# Shaping a minibinder against a PspA-associated domain

The starting design is a small helical binder of 84 residues, with its third helix lying across a PspA-associated domain-containing protein from Actinomycetes.

Target sequence: MIVRILGEGQWRIDDAVRAELNSLDDEVEAAVRADDSERLGVALSRLHDRVRAIGAELPLDELADSDLILPETDASLAEVRALLSESGEGLIPD

Starting design: NPPSKHYSVKETVELIEEKIKEVGGELAEKIINLRKELAKNPTSKLMLQAIVLVDSLFQLEGIDVSFLQMKKAIMAIVERIRNQ

A model of the two together, with the target as the first chain:
Amino acid sequence: MIVRILGEGQWRIDDAVRAELNSLDDEVEAAVRADDSERLGVALSRLHDRVRAIGAELPLDELADSDLILPETDASLAEVRALLSESGEGLIPD
Amino acid sequence: NPPSKHYSVKETVELIEEKIKEVGGELAEKIINLRKELAKNPTSKLMLQAIVLVDSLFQLEGIDVSFLQMKKAIMAIVERIRNQ
């Protein structure tokens, strides 16, 4: 699957780690539901760190469709809510 | 002030149009076609695809613009197309 971090880049990730990424996304969604900016910042950093650690980075000029679009690390609650609303099913579909 | 993420919607529209011309190629063609498709069928799927392409355009040019500003700028461009 291809994961984009807005403002940073895109990575190819093995589907074998999908459950771990889903767990990290659940923490992002929980922070948004709790209206907790500090919790959101921590959850986004953990999700992004894991994507960078396990992903193979793709060039920006590779015009691949993104399977997942993640907000940047310092995104506000409003920005993350807007992205979740546009996606309709959370950051990582079950 | 240092370079800012606080571009107005108008400034962001201008940057999209300017960088499409400067970068060109397949990326620019896909953005131009996708905004036409979005004007015909304004779905969230097409909006997210347009945001991904504009994000690539801006990253290639070193421009830092938020998701909300990209979305608002794309919507403004689409509205212009719909009114032609």

Helix 3 runs from the target's Glu86, past Ile69, to Arg4 and Gly7. Helix 2 leans against the target's Leu63, while helix 4 reaches its Glu79 and Leu83. Every structure and every statement about binding here comes from computational prediction, not measurement. Each mutant is built on the best design so far, the incumbent, and compared with it.

## Along helix 3

Problem: What does Ser56Trp do in helix 3?

Solution: It is predicted to be deleterious. Serine hydrogen-bonds to the target's Arg4. Tryptophan spreads across Arg4, Gln10 and the Leu60 loop but gives up that bond, and the added surface apparently does not compensate.

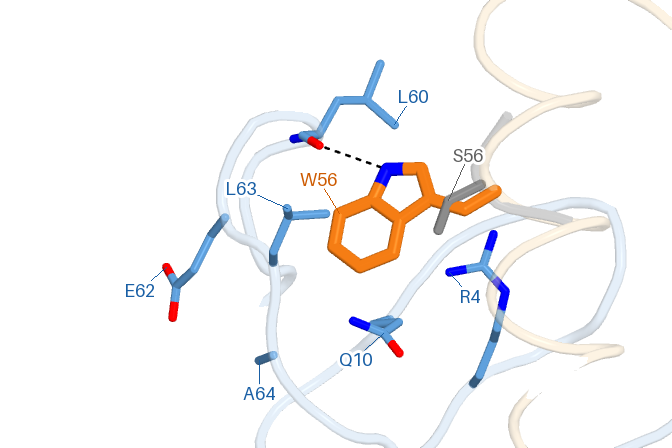
Ser56Trp near target Arg4, Gln10, Leu60 and Leu63, with the old side chain gray, the new one orange and target residues blue. Throughout, dashed lines are the polar contacts of just the one model drawn; the discussion ignores those that don't recur across predictions.

Problem: How does Ser44Gln fare?

Solution: It underperforms in silico. The longer side chain trades a hydrogen bond to target Glu86 for one to the Ser85 backbone, and the binder's Met47 loses touch with Glu86. Serine's short reach may suit this spot.

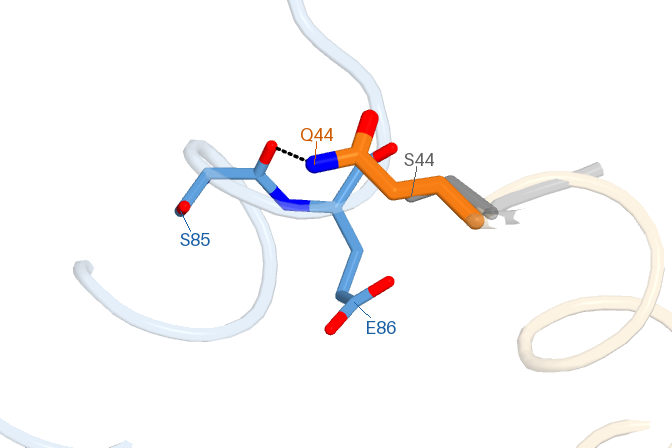
Ser44Gln beside target Ser85 and Glu86.

Problem: What follows from pairing Leu48Ala with Asp64Asn?

Solution: The pair is expected to reduce affinity sharply. Leucine rests against target Ile69, Glu86 and Ser87, whereas alanine only grazes Ile69. Asparagine removes a like charge near target Glu72 but finds no lasting partner. The binder shifts, perhaps for want of leucine's bulk.

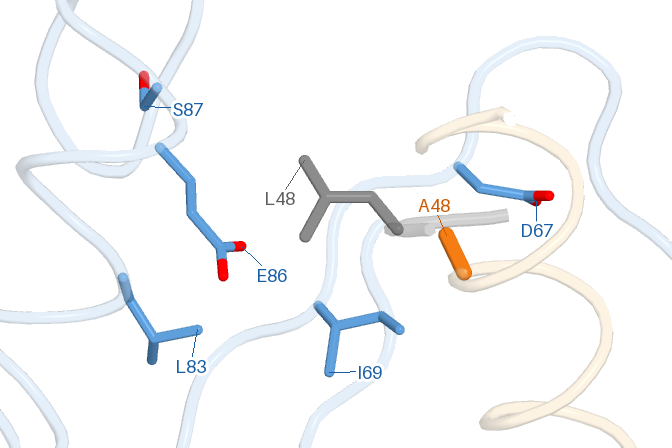
Leu48Ala among target Ile69, Glu86 and Ser87.

Problem: What about Met47Leu with Asp55Ala?

Solution: The calculation strongly disfavors them and cannot place the binder reliably. Met47 had touched target Glu86, while Asp55 had formed a salt bridge with Arg4 and a hydrogen bond to the Gly7 backbone. Alanine can make neither bond, a plausible cause, though the changes are not separated.

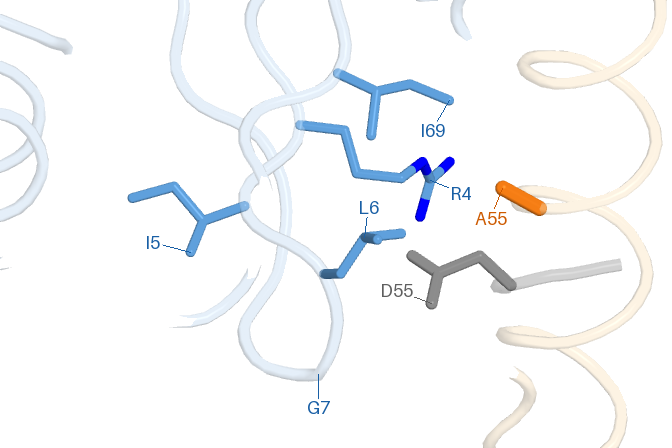
Asp55Ala near target Arg4, Leu6 and Gly7.

Problem: How does Val52Asn compare?

Solution: It is predicted to bind more tightly and becomes the incumbent. Valine simply lies against target Arg4 and Ile69. Asparagine's amide can both donate and accept hydrogen bonds, and the residue links to target Arg4, Gln10, Ser66 and the Ala64 backbone, probably a better match for this polar patch.

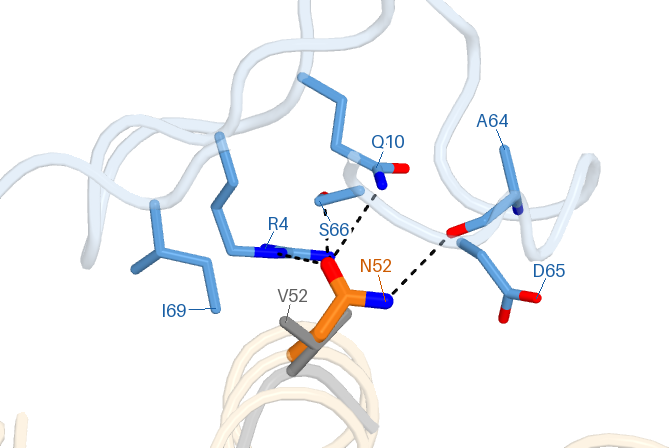
Val52Asn among target Arg4, Gln10, Ala64 and Ser66.

Problem: What happens with Lys5Glu and Ser44Arg?

Solution: Together they are predicted to be neutral, so the incumbent stays. Position 5 loses its salt bridges to target Glu72 and Asp74, and Arg44 abandons Glu86 to brush Ser87. New binder contacts with target residues 65 to 67 may offset those losses.

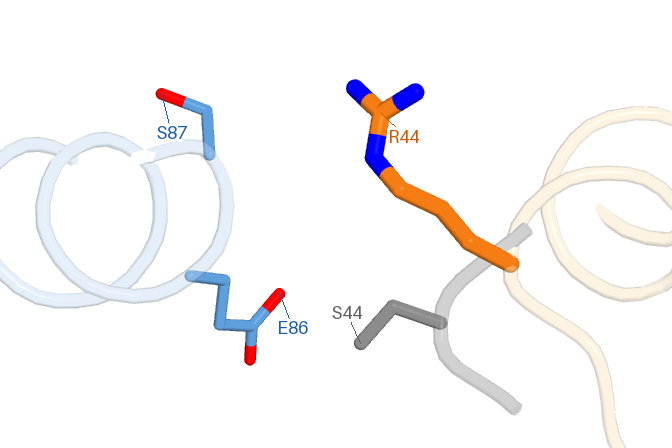
Ser44Arg beside target Glu86 and Ser87.

Problem: What do Ser56His and Gln59Leu do together?

Solution: They outperform in silico, and both are carried forward. Unlike tryptophan, histidine keeps the hydrogen bond to target Arg4 while reaching Leu60 and Leu63. Leu59 extends glutamine's contact with target Leu60 to Gly7 and Glu8. Either change could account for the gain.

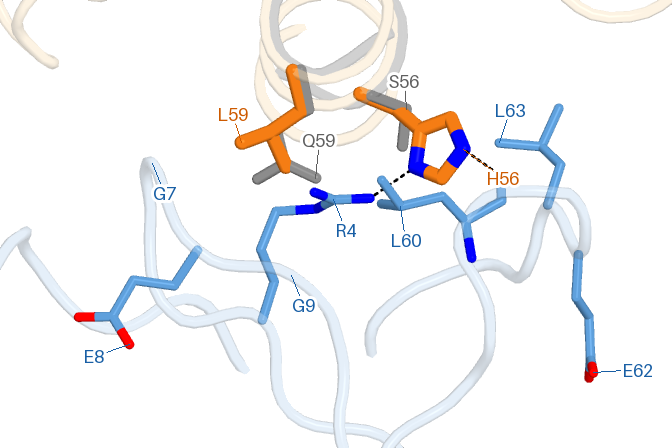
Ser56His and Gln59Leu near target Arg4, Gly7, Glu8, Leu60 and Leu63.

## Helix 3 and the flanking helices

Problem: How does the combination of Lys30Glu, Leu53Phe and Leu59Phe fare?

Solution: It is predicted to bind much more weakly. Glu30 loses lysine's contact with target Leu63 and adds negative charge near an acidic loop. Both phenylalanines touch the same residues as the leucines did, so their bulk wins no new partners.

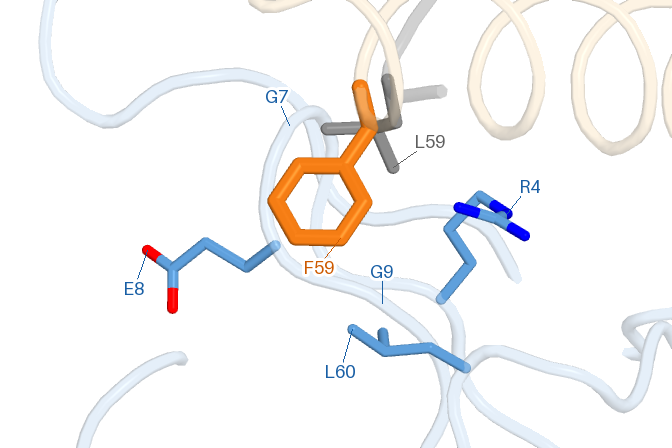
Leu59Phe near target Gly7, Glu8 and Leu60.

Problem: What does Leu68Phe do in helix 4?

Solution: The change is predicted to be deleterious. Leucine meets target Ala78, Glu79 and Ala82, while the ring moves toward Pro71 and Ala75. Binder Lys5 loses its salt bridge to target Asp74, and helix 2 loses contacts with Leu63, suggesting that the ring carries a cost in this setting.

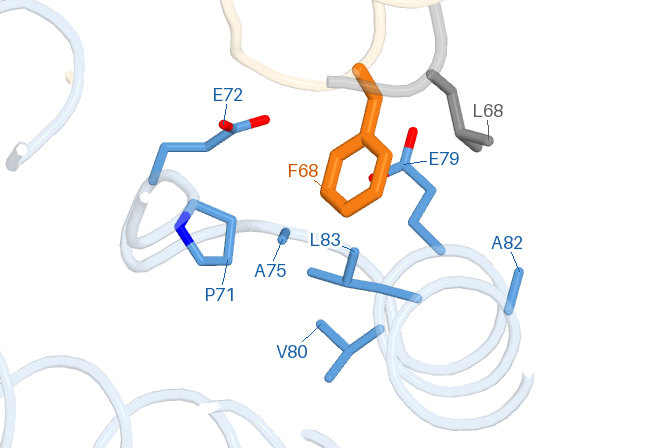
Leu68Phe near target Pro71, Ala75, Glu79 and Ala82.

Problem: What comes of Ile51Tyr with Ser66Val?

Solution: The mutant underperforms badly in silico. Tyrosine keeps isoleucine's contact with target Ile69, adds Leu6 and hydrogen-bonds to Glu79. Valine, lacking a hydroxyl, loses serine's bond to that same glutamate. The binder changes position, and either change could be responsible.

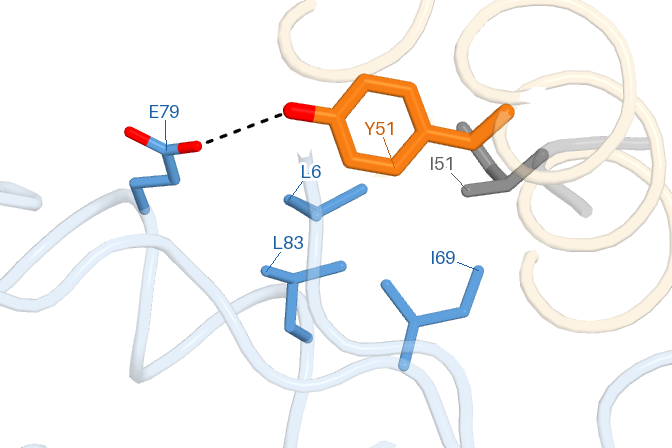
Ile51Tyr among target Leu6, Ile69 and Glu79.

Problem: Does Arg35Tyr, in helix 2, matter?

Solution: It is expected to reduce affinity. Neither side chain stays in touch with the target, so direct contacts do not explain the result. Elsewhere, binder Phe67 loses a backbone hydrogen bond to target Glu72.

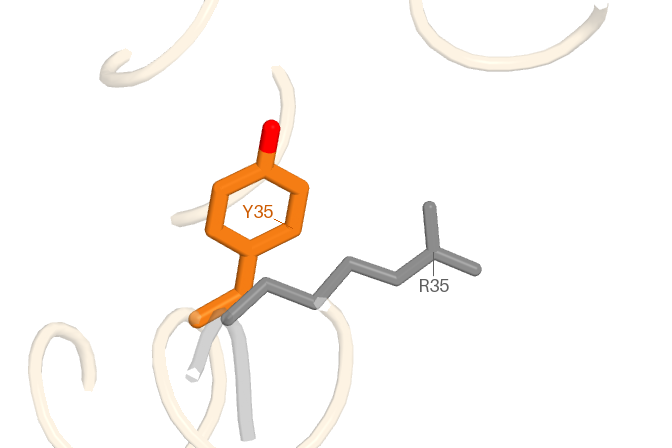
Arg35Tyr, with no target residue near enough to draw.

Problem: What is the effect of Asp55Pro?

Solution: It is predicted to be highly deleterious, leaving no dependable model of the complex. Proline cannot reproduce aspartate's bonds to target Arg4 and Gly7, and it may also distort helix 3.

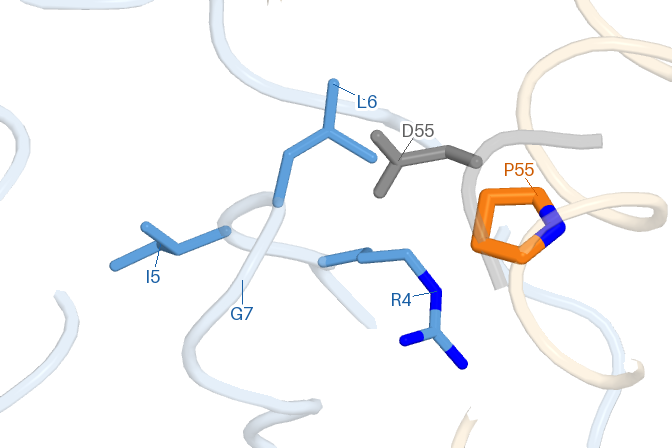
Asp55Pro near target Arg4, Leu6 and Gly7.

Problem: How do Ser44Lys, Met47Tyr and Asp55Tyr fare together?

Solution: They are heavily disfavored by the calculation. Lys44 bonds only to the backbone of target Glu86, and Tyr47 loses methionine's contact there. Tyr55 still touches target Arg4 and Leu6, but the salt bridge and the Gly7 bond vanish, consistent with a need for aspartate.

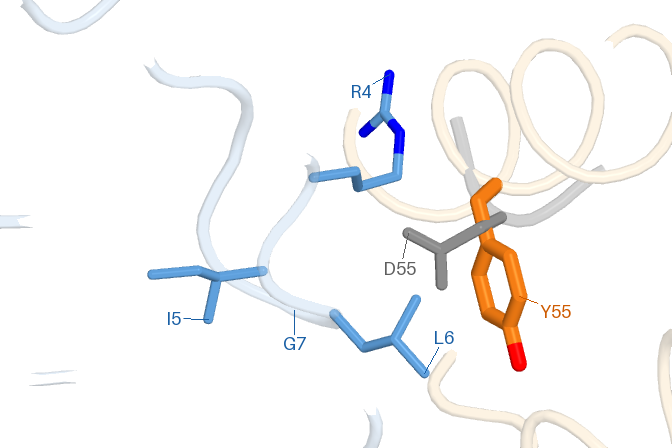
Asp55Tyr near target Arg4, Leu6 and Gly7.

## Around the loop into helix 4

Problem: What happens when Leu60Pro, Asp64Tyr and Leu68Phe are combined?

Solution: The trio is expected to enhance affinity and becomes the incumbent. Pro60 gives up a marginal contact with target Leu60. Tyr64 lies against target Leu6 and Gly7, where aspartate had no stable partner. Phe68 now nestles among target Pro71, Ala75, Glu79, Val80 and Leu83, and its backbone bonds to Glu72. Since Leu68Phe alone was disfavored, the altered loop may help seat the ring.

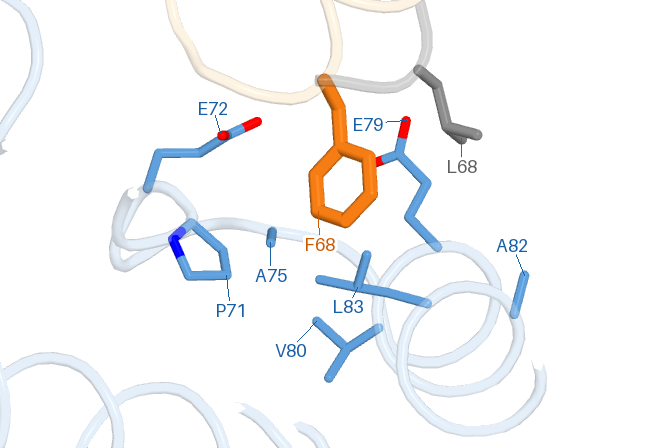
Leu68Phe among target Pro71, Glu72, Ala75, Glu79, Val80 and Leu83.

Problem: What about Leu59Met with Phe68Leu?

Solution: This mutant is predicted to bind far more weakly. Methionine keeps leucine's contacts with target Gly7 and Glu8 and adds Gly9, but Leu68 only skims Glu79. Binder Ser66 also loses its bond to target Glu72. The emptied pocket is the likelier cause, though it is not isolated.

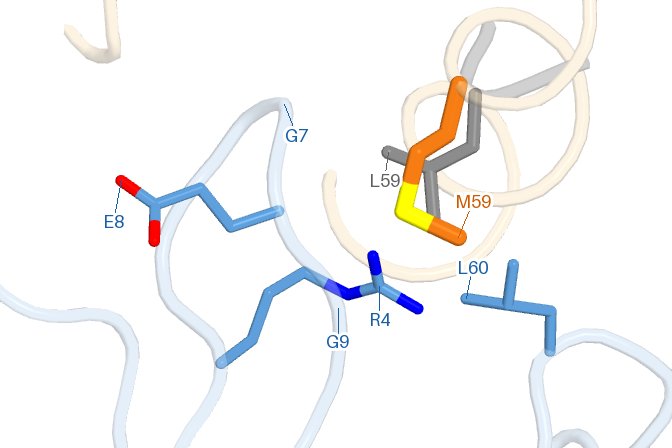
Leu59Met near target Gly7, Glu8 and Gly9.

Problem: How do Leu27Met and Ser66Thr compare?

Solution: They are predicted to be neutral and are not kept. Methionine makes fuller contact with target Leu63 than leucine does, and threonine's hydroxyl preserves serine's hydrogen bond to target Glu72.

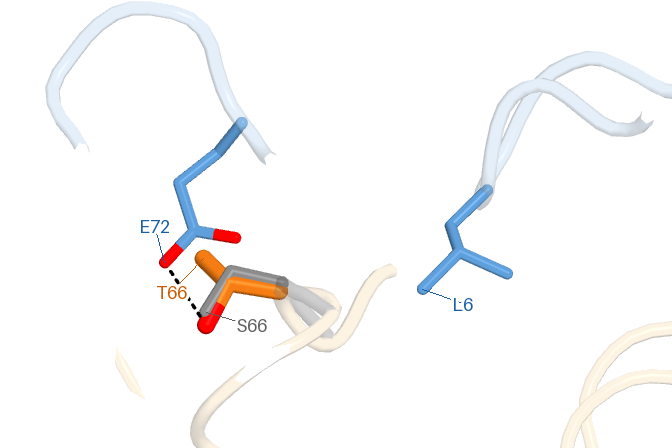
Ser66Thr near target Leu6 and Glu72.

## The whole interface

The best design carries Val52Asn, Ser56His, Gln59Leu, Leu60Pro, Asp64Tyr and Leu68Phe. It far outperforms the start in silico, with a confidently modelled interface.

Final design: NPPSKHYSVKETVELIEEKIKEVGGELAEKIINLRKELAKNPTSKLMLQAINLVDHLFLPEGIYVSFFQMKKAIMAIVERIRNQ

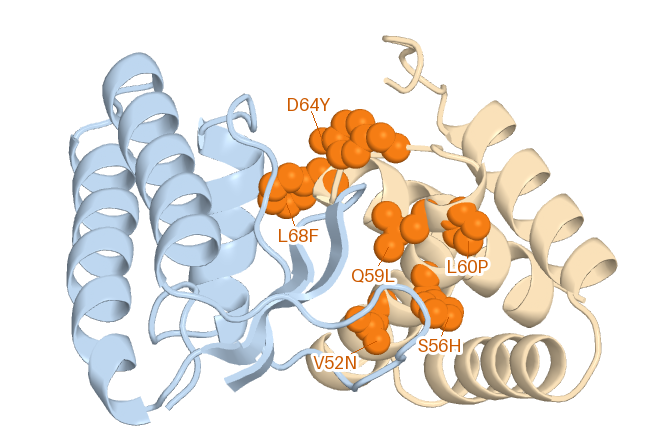
The final complex, with the target pale blue, the binder pale orange and the changed side chains as orange spheres.

The predictions favor a polar center on helix 3: Asp55 pairing with target Arg4 and the Gly7 backbone, and Asn52 hydrogen-bonding to target Arg4, Gln10 and Ser66. Around it sit moderately sized binder side chains, with Leu48 and Ile51 on target Ile69, Leu53 and His56 on Leu63, and Leu59 on Gly7 and Glu8.

Aromatic rings at binder positions 64 and 68 are favored in combination with Pro60, covering target Leu6 and the pocket between Pro71 and Leu83. The target's acidic edge is met by small hydroxyl side chains at binder positions 44 and 66, facing Glu86 and Glu72, and by Lys71 and Lys72, which pair with Glu86 and Glu79.

The calculations argue against replacing Asp55, placing tryptophan at 56 or glutamine at 44, and introducing Phe68 without its accompanying changes. More tentatively, since other changes came with them, they discourage shrinking Leu48 or removing the hydroxyl at 66.